Side-chain changes in a minibinder against a halobacterial phosphatase family protein

The site on this target, a low molecular weight phosphatase family protein from Halobacteria, posed a problem of mixed chemistry. Its largely helical surface set a tryptophan, an isoleucine and a valine among many glutamates and glutamines. A binder had to cover the nonpolar patches while leaving the neighboring acids with either water or polar partners.

Target sequence: MAPHTDTPDPLRLGFACVENAGRSQIAAALAETQVQVQNRSDVEIVSGGTGPAAAIHPTVIEVMSEKGYDLSDQSPEKITRDALEACDFVVLMGCALSIEDIPPGVVVRDWGFVDPVDADRESVWAISTEIEQQVIELFDELPTQAERRANRVIHD

Starting binder, 87 residues: MMSAKELLEYLRRDFELAAKHSPRFRKILEIVGVEEAKEIYMRLAREFVKSGGGGLFEWTPENFRKFLEMLKRFLKELKEAERRKLQ

Folding the sequences together gives this model.
Amino acid sequence: MAPHTDTPDPLRLGFACVENAGRSQIAAALAETQVQVQNRSDVEIVSGGTGPAAAIHPTVIEVMSEKGYDLSDQSPEKITRDALEACDFVVLMGCALSIEDIPPGVVVRDWGFVDPVDADRESVWAISTEIEQQVIELFDELPTQAERRANRVIHD
Amino acid sequence: MMSAKELLEYLRRDFELAAKHSPRFRKILEIVGVEEAKEIYMRLAREFVKSGGGGLFEWTPENFRKFLEMLKRFLKELKEAERRKLQ
């Protein structure tokens, strides 16, 4: 358990696609940058796939690098039921999961996106820009850190 | 690293690729019009570029913050334009 300094448990935001080698990796990188630049260290980003690939798609790594995002330390991971249950928010990005597969109490957004496997560089770029816009809007929907502290004091 | 001119071309390309390849963005552009949306974007892009003070641009945390603020303003203005077209 982390030290008690009035820091609540993190708000866990998950991104899921099939391979965790394109869409959800892009979304996670964009969301991590928002965490950093908007001082939202109370938000924890996770991502995973329903059938993870061996590696992130090379075109995705290249496009995201040109846009200022480094994915070199990331690798595809399976998204488990336990990981889903731990999330406060889950974004479905074109995977086999439906809303019925998500535990109750988890806020779900279904963005749907085309798998960028075999996509050319321009298409990967456009997909990443579209995901960026959606991540920006999502962060405007998240409860603020002040709101989360107030709710913790009231015991929800 | 990018000069101010290179950054503005990067931003113009970013808009053009999204307009060409993003189905969600294209749906909005069918309502607003590509030229009006581009005028909004490029005005905000020029403001963002000018805020950098003329030096070489790098993706630092501060520059990401400024860029995200530009995008938030763009999305807000784009949605307002969409609402006006639908009234």

All structures and effects on binding were computed rather than measured. Each mutant was compared with the baseline, the best design up to that point, and its changes were carried forward only where stated.

(1) Arg13→Pro and His21→Met altered the binder's first helix. Arg13 had formed a salt bridge with target Glu66 and rested on target Trp125, while His21 had touched target Glu122 and Ala126. With both changes applied, contact with the target was predicted to weaken greatly. No reliable bound arrangement emerged. Proline lacks the backbone NH that a helix needs and may have distorted this one, although its effect was not separated from that of the methionine.

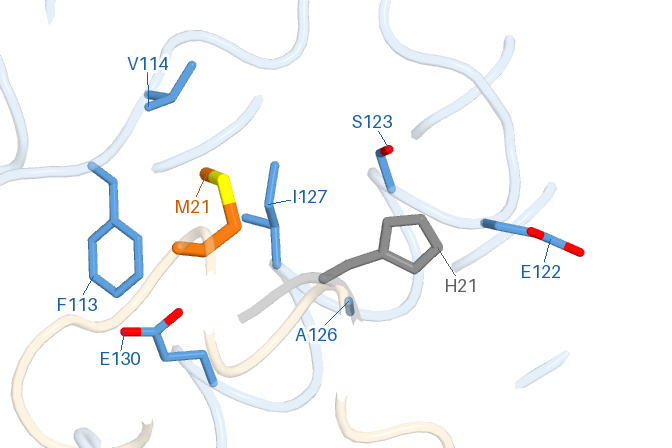
His21→Met overlaid on the earlier pose near target Glu122 and Ala126, with the old side chain gray, the new one orange and target residues blue. These views use one predicted model apiece and draw its polar contacts as dashes; a bond that most other predictions lack is treated as absent in the text.

(2) Leu17→Pro replaced a first-helix leucine that lay against target Glu122 and Trp125. Arg24→Lys replaced a second-helix arginine that touched target Glu130 and Gln134 and paired with target Glu137. When these were introduced, the modelled complex was far weaker, and its geometry was too uncertain to assign contacts. A helical proline was again a plausible cause, though lysine also lacks arginine's reach and broad hydrogen-bonding group.

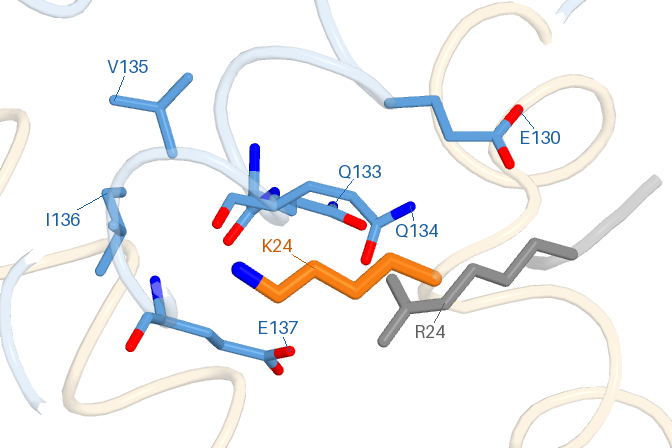
Arg24→Lys overlaid on the earlier pose near target Glu130, Gln134 and Glu137.

(3) Leu71→Phe and Lys72→Arg changed neighbors in the binder's fourth helix. Both had contacted target Ile136, and Leu71 had also met target Glu132. Their computed effect was to weaken binding severely. The binder could not be placed with confidence, so no contacts explained the loss. One possibility was that a rigid ring fitted poorly in the space leucine had occupied.

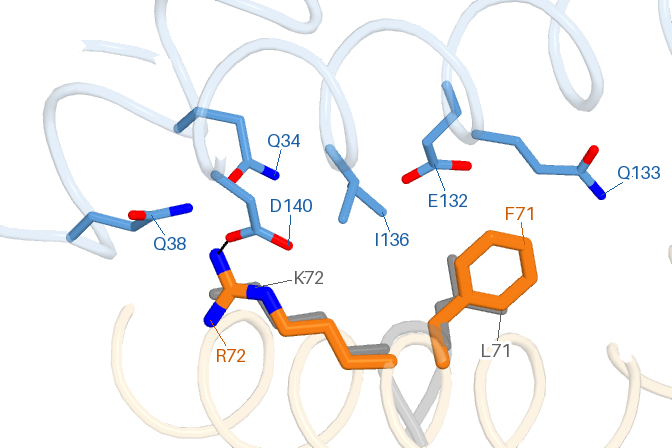
Leu71→Phe and Lys72→Arg with target Glu132, Ile136 and Asp140.

(4) This mutant combined Tyr10→Thr, Arg13→His, Ser22→Lys and Lys72→Asp. Tyr10 and Arg13 had leaned on target Trp125, with Arg13 also bridging to target Glu66. The loop residue Ser22 had hydrogen-bonded to target Glu130, and Lys72 had touched target Ile136. Introducing the four changes sharply decreased predicted affinity and left no dependable complex. Smaller side chains may have uncovered the tryptophan, and the new aspartate may have been repelled by the acidic surface.

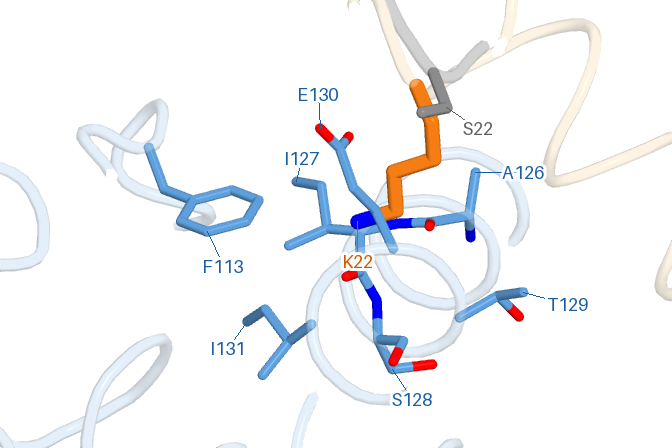
Ser22→Lys overlaid on the earlier pose near target Ala126, Thr129 and Glu130.

(5) Arg13→Tyr and Lys72→Val exchanged the arginine beside target Glu66 and Trp125 and the lysine on target Ile136. The pair was likely a major setback. The binder's position was unresolved, but the removal of two positive charges facing an acidic target offered a reasonable explanation.

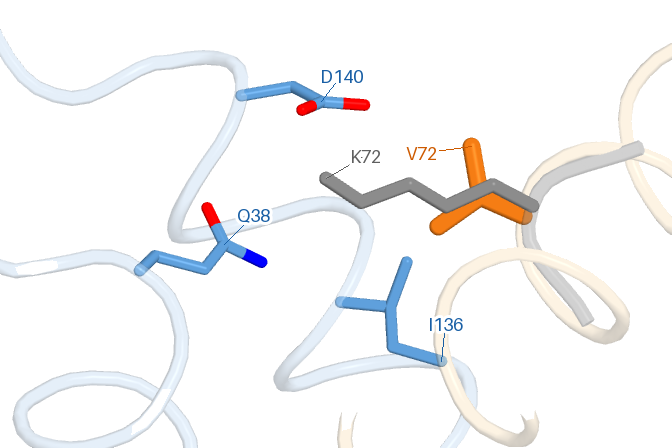
Lys72→Val overlaid on the earlier pose near target Gln38, Ile136 and Asp140.

(6) Arg24→Leu was joined by Pro61→Ala, Arg65→Val and Phe67→Lys in the fourth helix. Arg24 had engaged target Glu130, Gln134 and Glu137, and Arg65 had rested on target Val37. Pro61 had only grazed target Gln36 and Val37, as Phe67 had target Glu132. With these applied, contact with the target was expected to weaken greatly. Leu24 kept only target Glu130, while Ala61 and Val65 matched their predecessors. Binder Lys67 formed a salt bridge with target Glu132 and binder Phe25 reached target Gln133, but contacts from binder His21 to target Glu122 and binder Leu68 to target Gln34 disappeared. The loss of Arg24's interactions may have outweighed the gains.

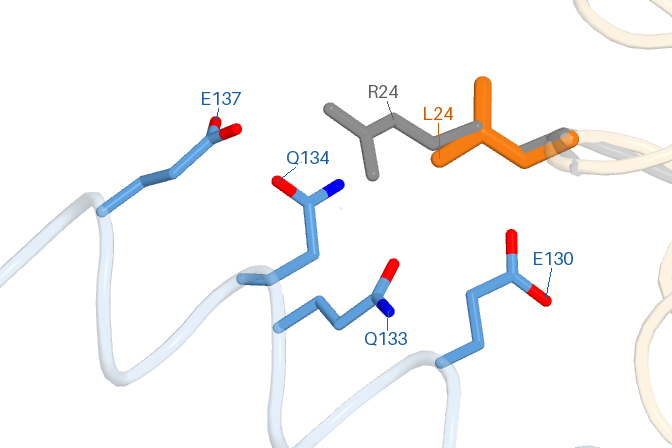
Arg24→Leu with target Glu130, Gln134 and Glu137.

(7) Pro61→Thr and Phe67→Lys replaced two residues in marginal contact, the first with target Gln36 and Val37 and the second with target Glu132. When they were introduced, the modelled complex was tighter, and this mutant became the baseline. Thr61 settled against both of its target neighbors, and binder Lys67 paired with the glutamate. Binder Leu68 gained target Val37 and binder Lys72 bridged to target Asp140, although some packing on target Glu130 and Gln133 was lost. Closer packing and added charge pairing could both have contributed.

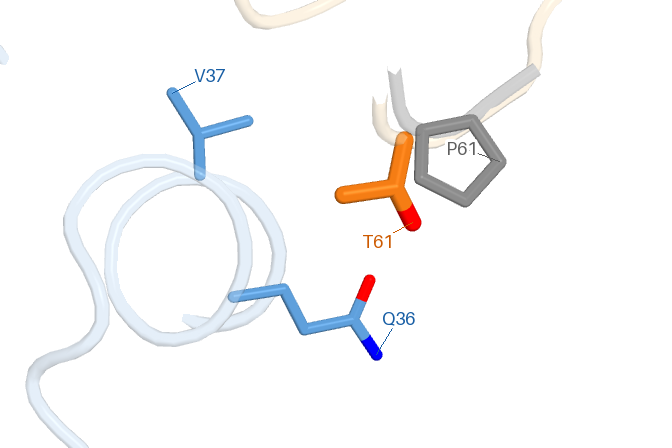
Pro61→Thr with target Gln36 and Val37.

(8) Leu71→Gln and Leu75→Phe altered the fourth helix where Leu71 lay on target Ile136 and Leu75 now only brushed target Glu137. Their predicted effect was to strengthen binding, and both were carried into the baseline. Phe75 packed against target Gln133, whereas Gln71 made only glancing contacts. Binder Arg13 regained target Trp125, but binder Lys67 lost its salt bridge and binder Lys72 left target Ile136. The larger ring may have helped by reaching the target surface, though these mixed shifts did not clearly explain the gain.

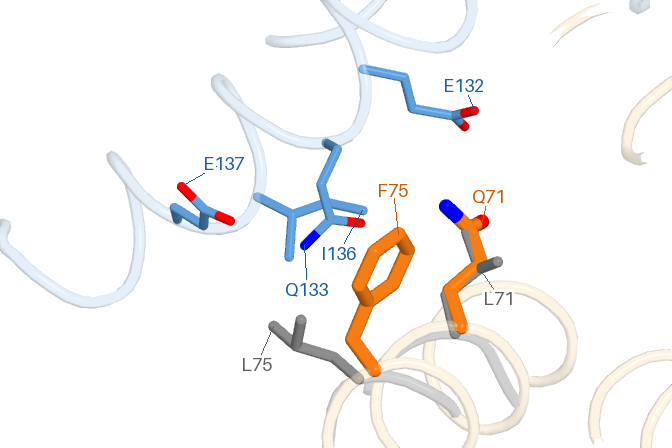
Leu71→Gln and Leu75→Phe with target Glu132, Gln133, Ile136 and Glu137.

(9) Tyr10→Arg replaced a ring lying against target Lys67 and Trp125, and Lys72→Arg replaced the partner of target Asp140. Introducing them decreased predicted affinity. Arg72 preserved the salt bridge, while Arg10 traded both packing contacts for a hydrogen bond to the backbone of target Glu66. That bond was probably poor compensation for the aromatic packing.

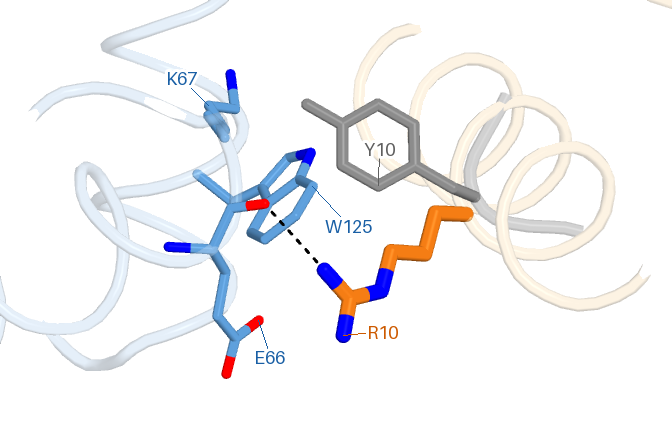
Tyr10→Arg with target Glu66, Lys67 and Trp125.

(10) Tyr10→Arg, at the same contact with target Lys67 and Trp125, was next paired with Val34→Ile, at a third-helix position with no persistent target contact. The combination was likely a setback. Arg10 bonded to the backbone of target Glu66 and this time retained target Trp125, while Ile34 stayed out of the interface. Binder Arg13 left both of those target residues for target Glu122. Two losses sharing one change suggested a preference for tyrosine, although neither mutant isolated it.

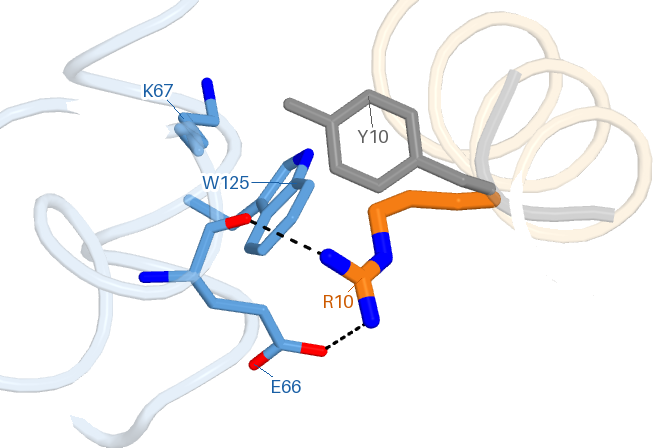
Tyr10→Arg in this mutant, beside target Glu66, Lys67 and Trp125.

(11) Arg24→His and Lys72→Tyr changed the residues that formed salt bridges with target Glu137 and Asp140, respectively. Arg24 had also touched target Gln134. With both applied, contact with the target was predicted to weaken drastically, and no trustworthy arrangement remained. Histidine is mostly neutral and tyrosine is uncharged, so both charge pairs were presumably forfeited.

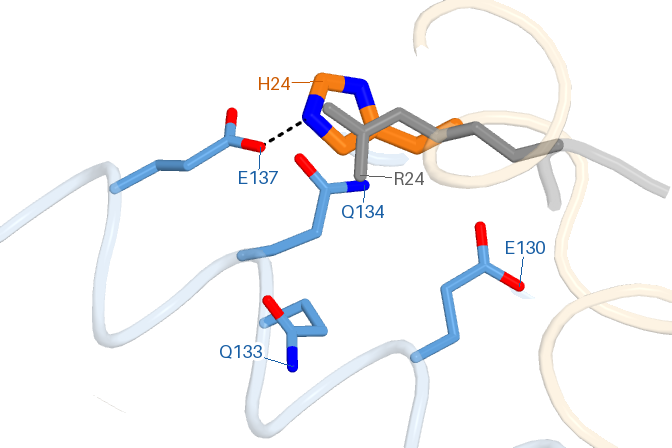
Arg24→His with target Glu130, Gln134 and Glu137.

(12) Phe64→Val, Arg65→Lys, Leu68→Ile and Gln71→Met ran along the fourth helix. Phe64 had sat against target Thr33, Gly68 and Tyr69, Arg65 against target Val37, and Leu68 against target Val37, Gln38 and Ile136. Gln71 had skimmed target Glu132, Gln133 and Ile136. When the four were introduced, the computed complex was weaker. Met71 packed against all three of its neighbors and Lys65 kept its contact, but Val64 reached only target Val37 and Ile68 only target Ile136. Binder Tyr10 and Trp59 also lost contacts with target Lys67 and Gly68, respectively. The β-branched replacements probably covered this surface less fully.

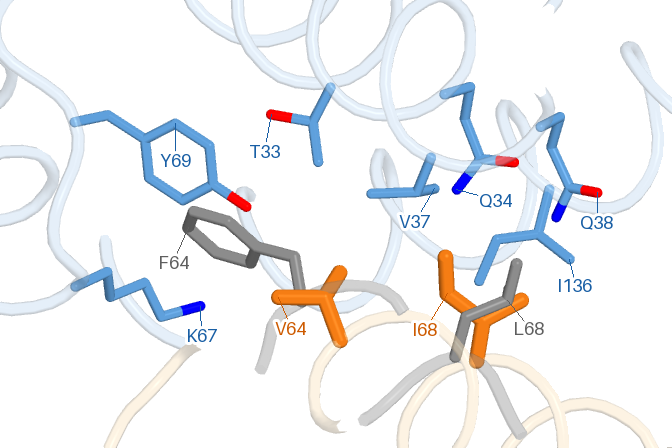
Phe64→Val and Leu68→Ile with target Thr33, Val37, Tyr69 and Ile136.

(13) The binder next received Leu17→Ile, Ile28→Ala, Phe64→Arg and Lys67→Tyr. Leu17 had contacted target Glu122 and Trp125, and Phe64 target Thr33, Gly68 and Tyr69. Binder Lys67 had scarcely reached target Glu132, and Ile28 in the second helix had no lasting target contact. Introducing the set greatly decreased predicted affinity. Yet Ile17 added target Ala126, and Arg64 hydrogen-bonded to target Tyr69 and the adjacent loop backbone. Tyr67 remained marginal, and binder Leu68 lost target Gln38. These contacts did not account for so large a loss. Partly burying a charge at position 64, or loosening the binder's fold at position 28, might have done so.

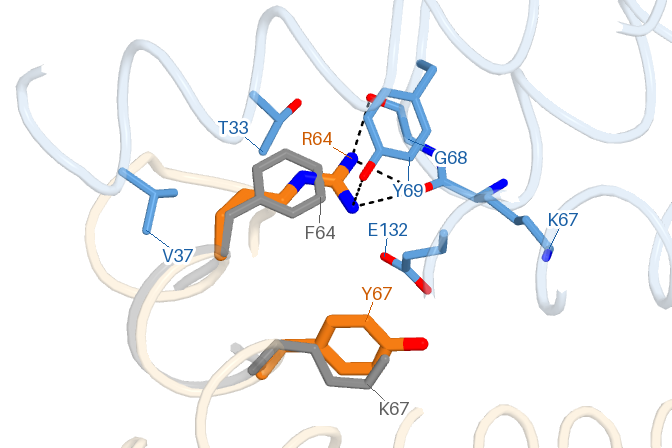
Phe64→Arg and Lys67→Tyr with target Thr33, Lys67, Gly68, Tyr69 and Glu132.

(14) His21→Tyr, Arg65→Val, Leu68→Pro and Phe75→Ile were made together. His21 had touched target Ala126, Arg65 target Val37, and Phe75 target Gln133, while Leu68 had spanned target Val37, Gln38 and Ile136. Their modelled effect was to weaken binding severely, leaving the binder without a well-defined position. Proline within the fourth helix could have both removed a central contact and disturbed the surrounding ones.

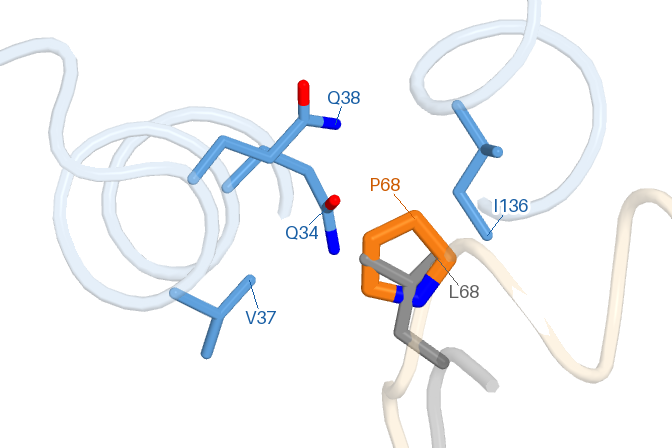
Leu68→Pro with target Val37, Gln38 and Ile136.

(15) Arg24→Lys replaced the arginine at target Gln134 and Glu137, and Lys72→Met the lysine paired with target Asp140. Together they were likely a large setback. Neither new side chain held a stable contact with the target. Methionine cannot form a salt bridge, and the disengagement of Lys24 suggested that positive charge alone might not suffice at that position.

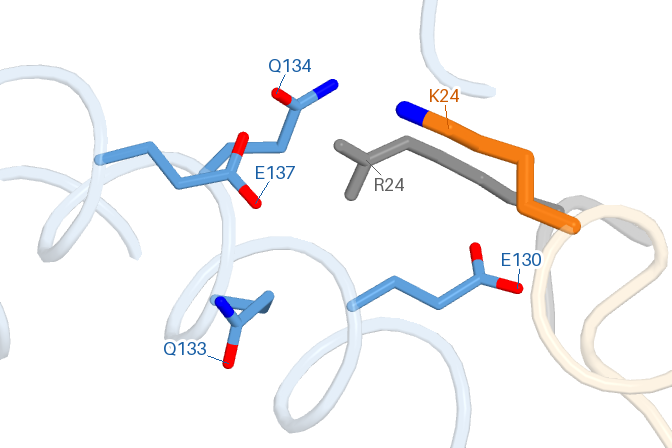
Arg24→Lys with target Glu130, Gln134 and Glu137.

(16) His21→Arg changed the residue resting on target Ala126, and Thr61→Met the one on target Gln36 and Val37. With both applied, contact with the target was expected to persist at about the same strength, so the baseline stood. Arg21 kept its packing, bridged to target Asp120 and Glu122 and hydrogen-bonded to target Ser123. Met61 lay on target Thr33 and Gln36, and binder Gln71 and Lys72 gained target Ile136. However, binder Arg24 lost its bridge to target Glu137, and binder Tyr10 left target Lys67. The gains and losses may have cancelled.

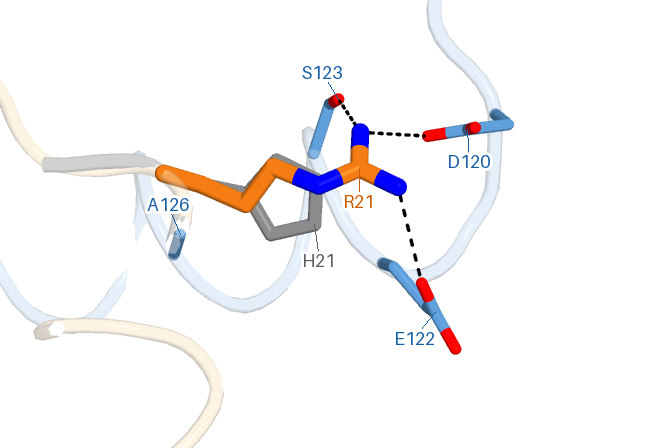
His21→Arg with target Asp120, Glu122, Ser123 and Ala126.

(17) Thr61→Leu, Lys67→Tyr, Lys72→Arg and Phe75→Leu all lay in the binder's fourth helix. Thr61 had contacted target Gln36 and Val37, Lys67 had grazed target Glu132, Lys72 had paired with target Asp140, and Phe75 had covered target Gln133. When these were introduced, the predicted complex was tighter, and it became the baseline. Leu61 kept both contacts, and Tyr67 packed against and hydrogen-bonded to target Glu132. Arg72 retained the salt bridge while lying along target Ile136 and Asp140, and Leu75 reached both target Gln133 and Ile136. Binder His21 gained a hydrogen bond to target Glu122, although some packing elsewhere lapsed. Because Tyr67 and Arg72 had also appeared in poorer mutants, any benefit from them may have depended on the accompanying residues.

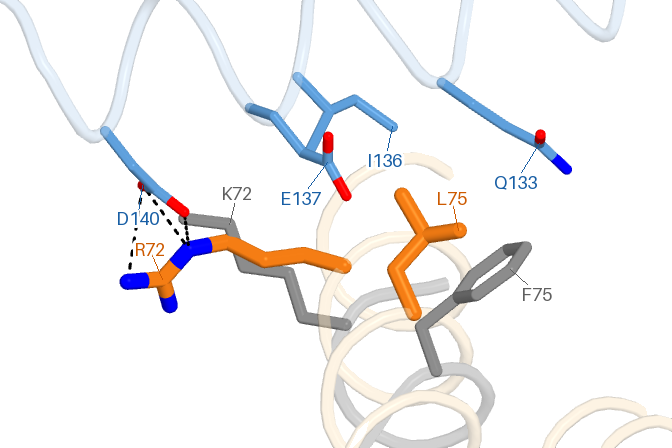
Lys72→Arg and Phe75→Leu with target Gln133, Ile136 and Asp140.

(18) Arg13→Tyr and Arg24→Asn replaced arginines that now formed salt bridges with target Glu122 and Glu130, respectively. Their computed effect was to weaken binding. Tyr13 hydrogen-bonded to target Arg121 and lay on target Trp125, while Asn24 touched and hydrogen-bonded to target Glu130. These neutral contacts apparently did not make up for two charge pairs.

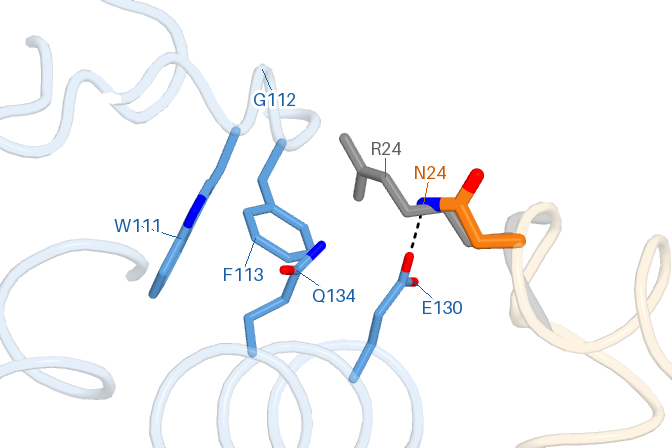
Arg24→Asn with target Trp111, Glu130 and Gln134.

Mutant 17 was the best design overall and was predicted to bind far better than the starting binder. Its net changes were Pro61→Leu, Phe67→Tyr, Leu71→Gln and Lys72→Arg.

Final sequence: MMSAKELLEYLRRDFELAAKHSPRFRKILEIVGVEEAKEIYMRLAREFVKSGGGGLFEWTLENFRKYLEMQRRFLKELKEAERRKLQ

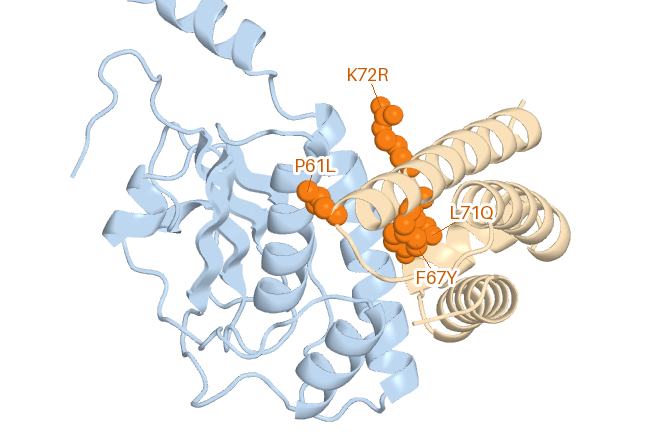
The final complex, with the target pale blue, the binder pale orange and side chains that differ from the start as orange spheres.

Since every mutant carried several changes, preferences at single positions remained inferences. The predictions favored aromatic or aliphatic side chains over the target's nonpolar patches: binder Tyr10 and Leu17 on target Trp125, Phe64 against target Thr33, Gly68 and Tyr69, and leucines at binder positions 61, 68 and 75 around target Val37 and Ile136. They also favored long, positive side chains opposite the acids, with binder Arg13, Arg24, Arg72 and Lys79 meeting target Glu122, Glu130, Asp140 and Glu137, respectively. Hydrogen bonds completed the interface, from binder Asp14 to target Trp125 and Thr129, and from binder His21, Ser22 and Tyr67 to target glutamates. Binder positions 61, 67 and 75 accepted more than one kind of side chain, and position 71 accepted a glutamine that made little contact.

The predictions disfavored mutants that put proline inside the binder's contact helices, replaced Arg13 or Arg24, removed the positive charge at position 72, or gave up the rings at positions 10 and 64, even when new hydrogen bonds formed in exchange.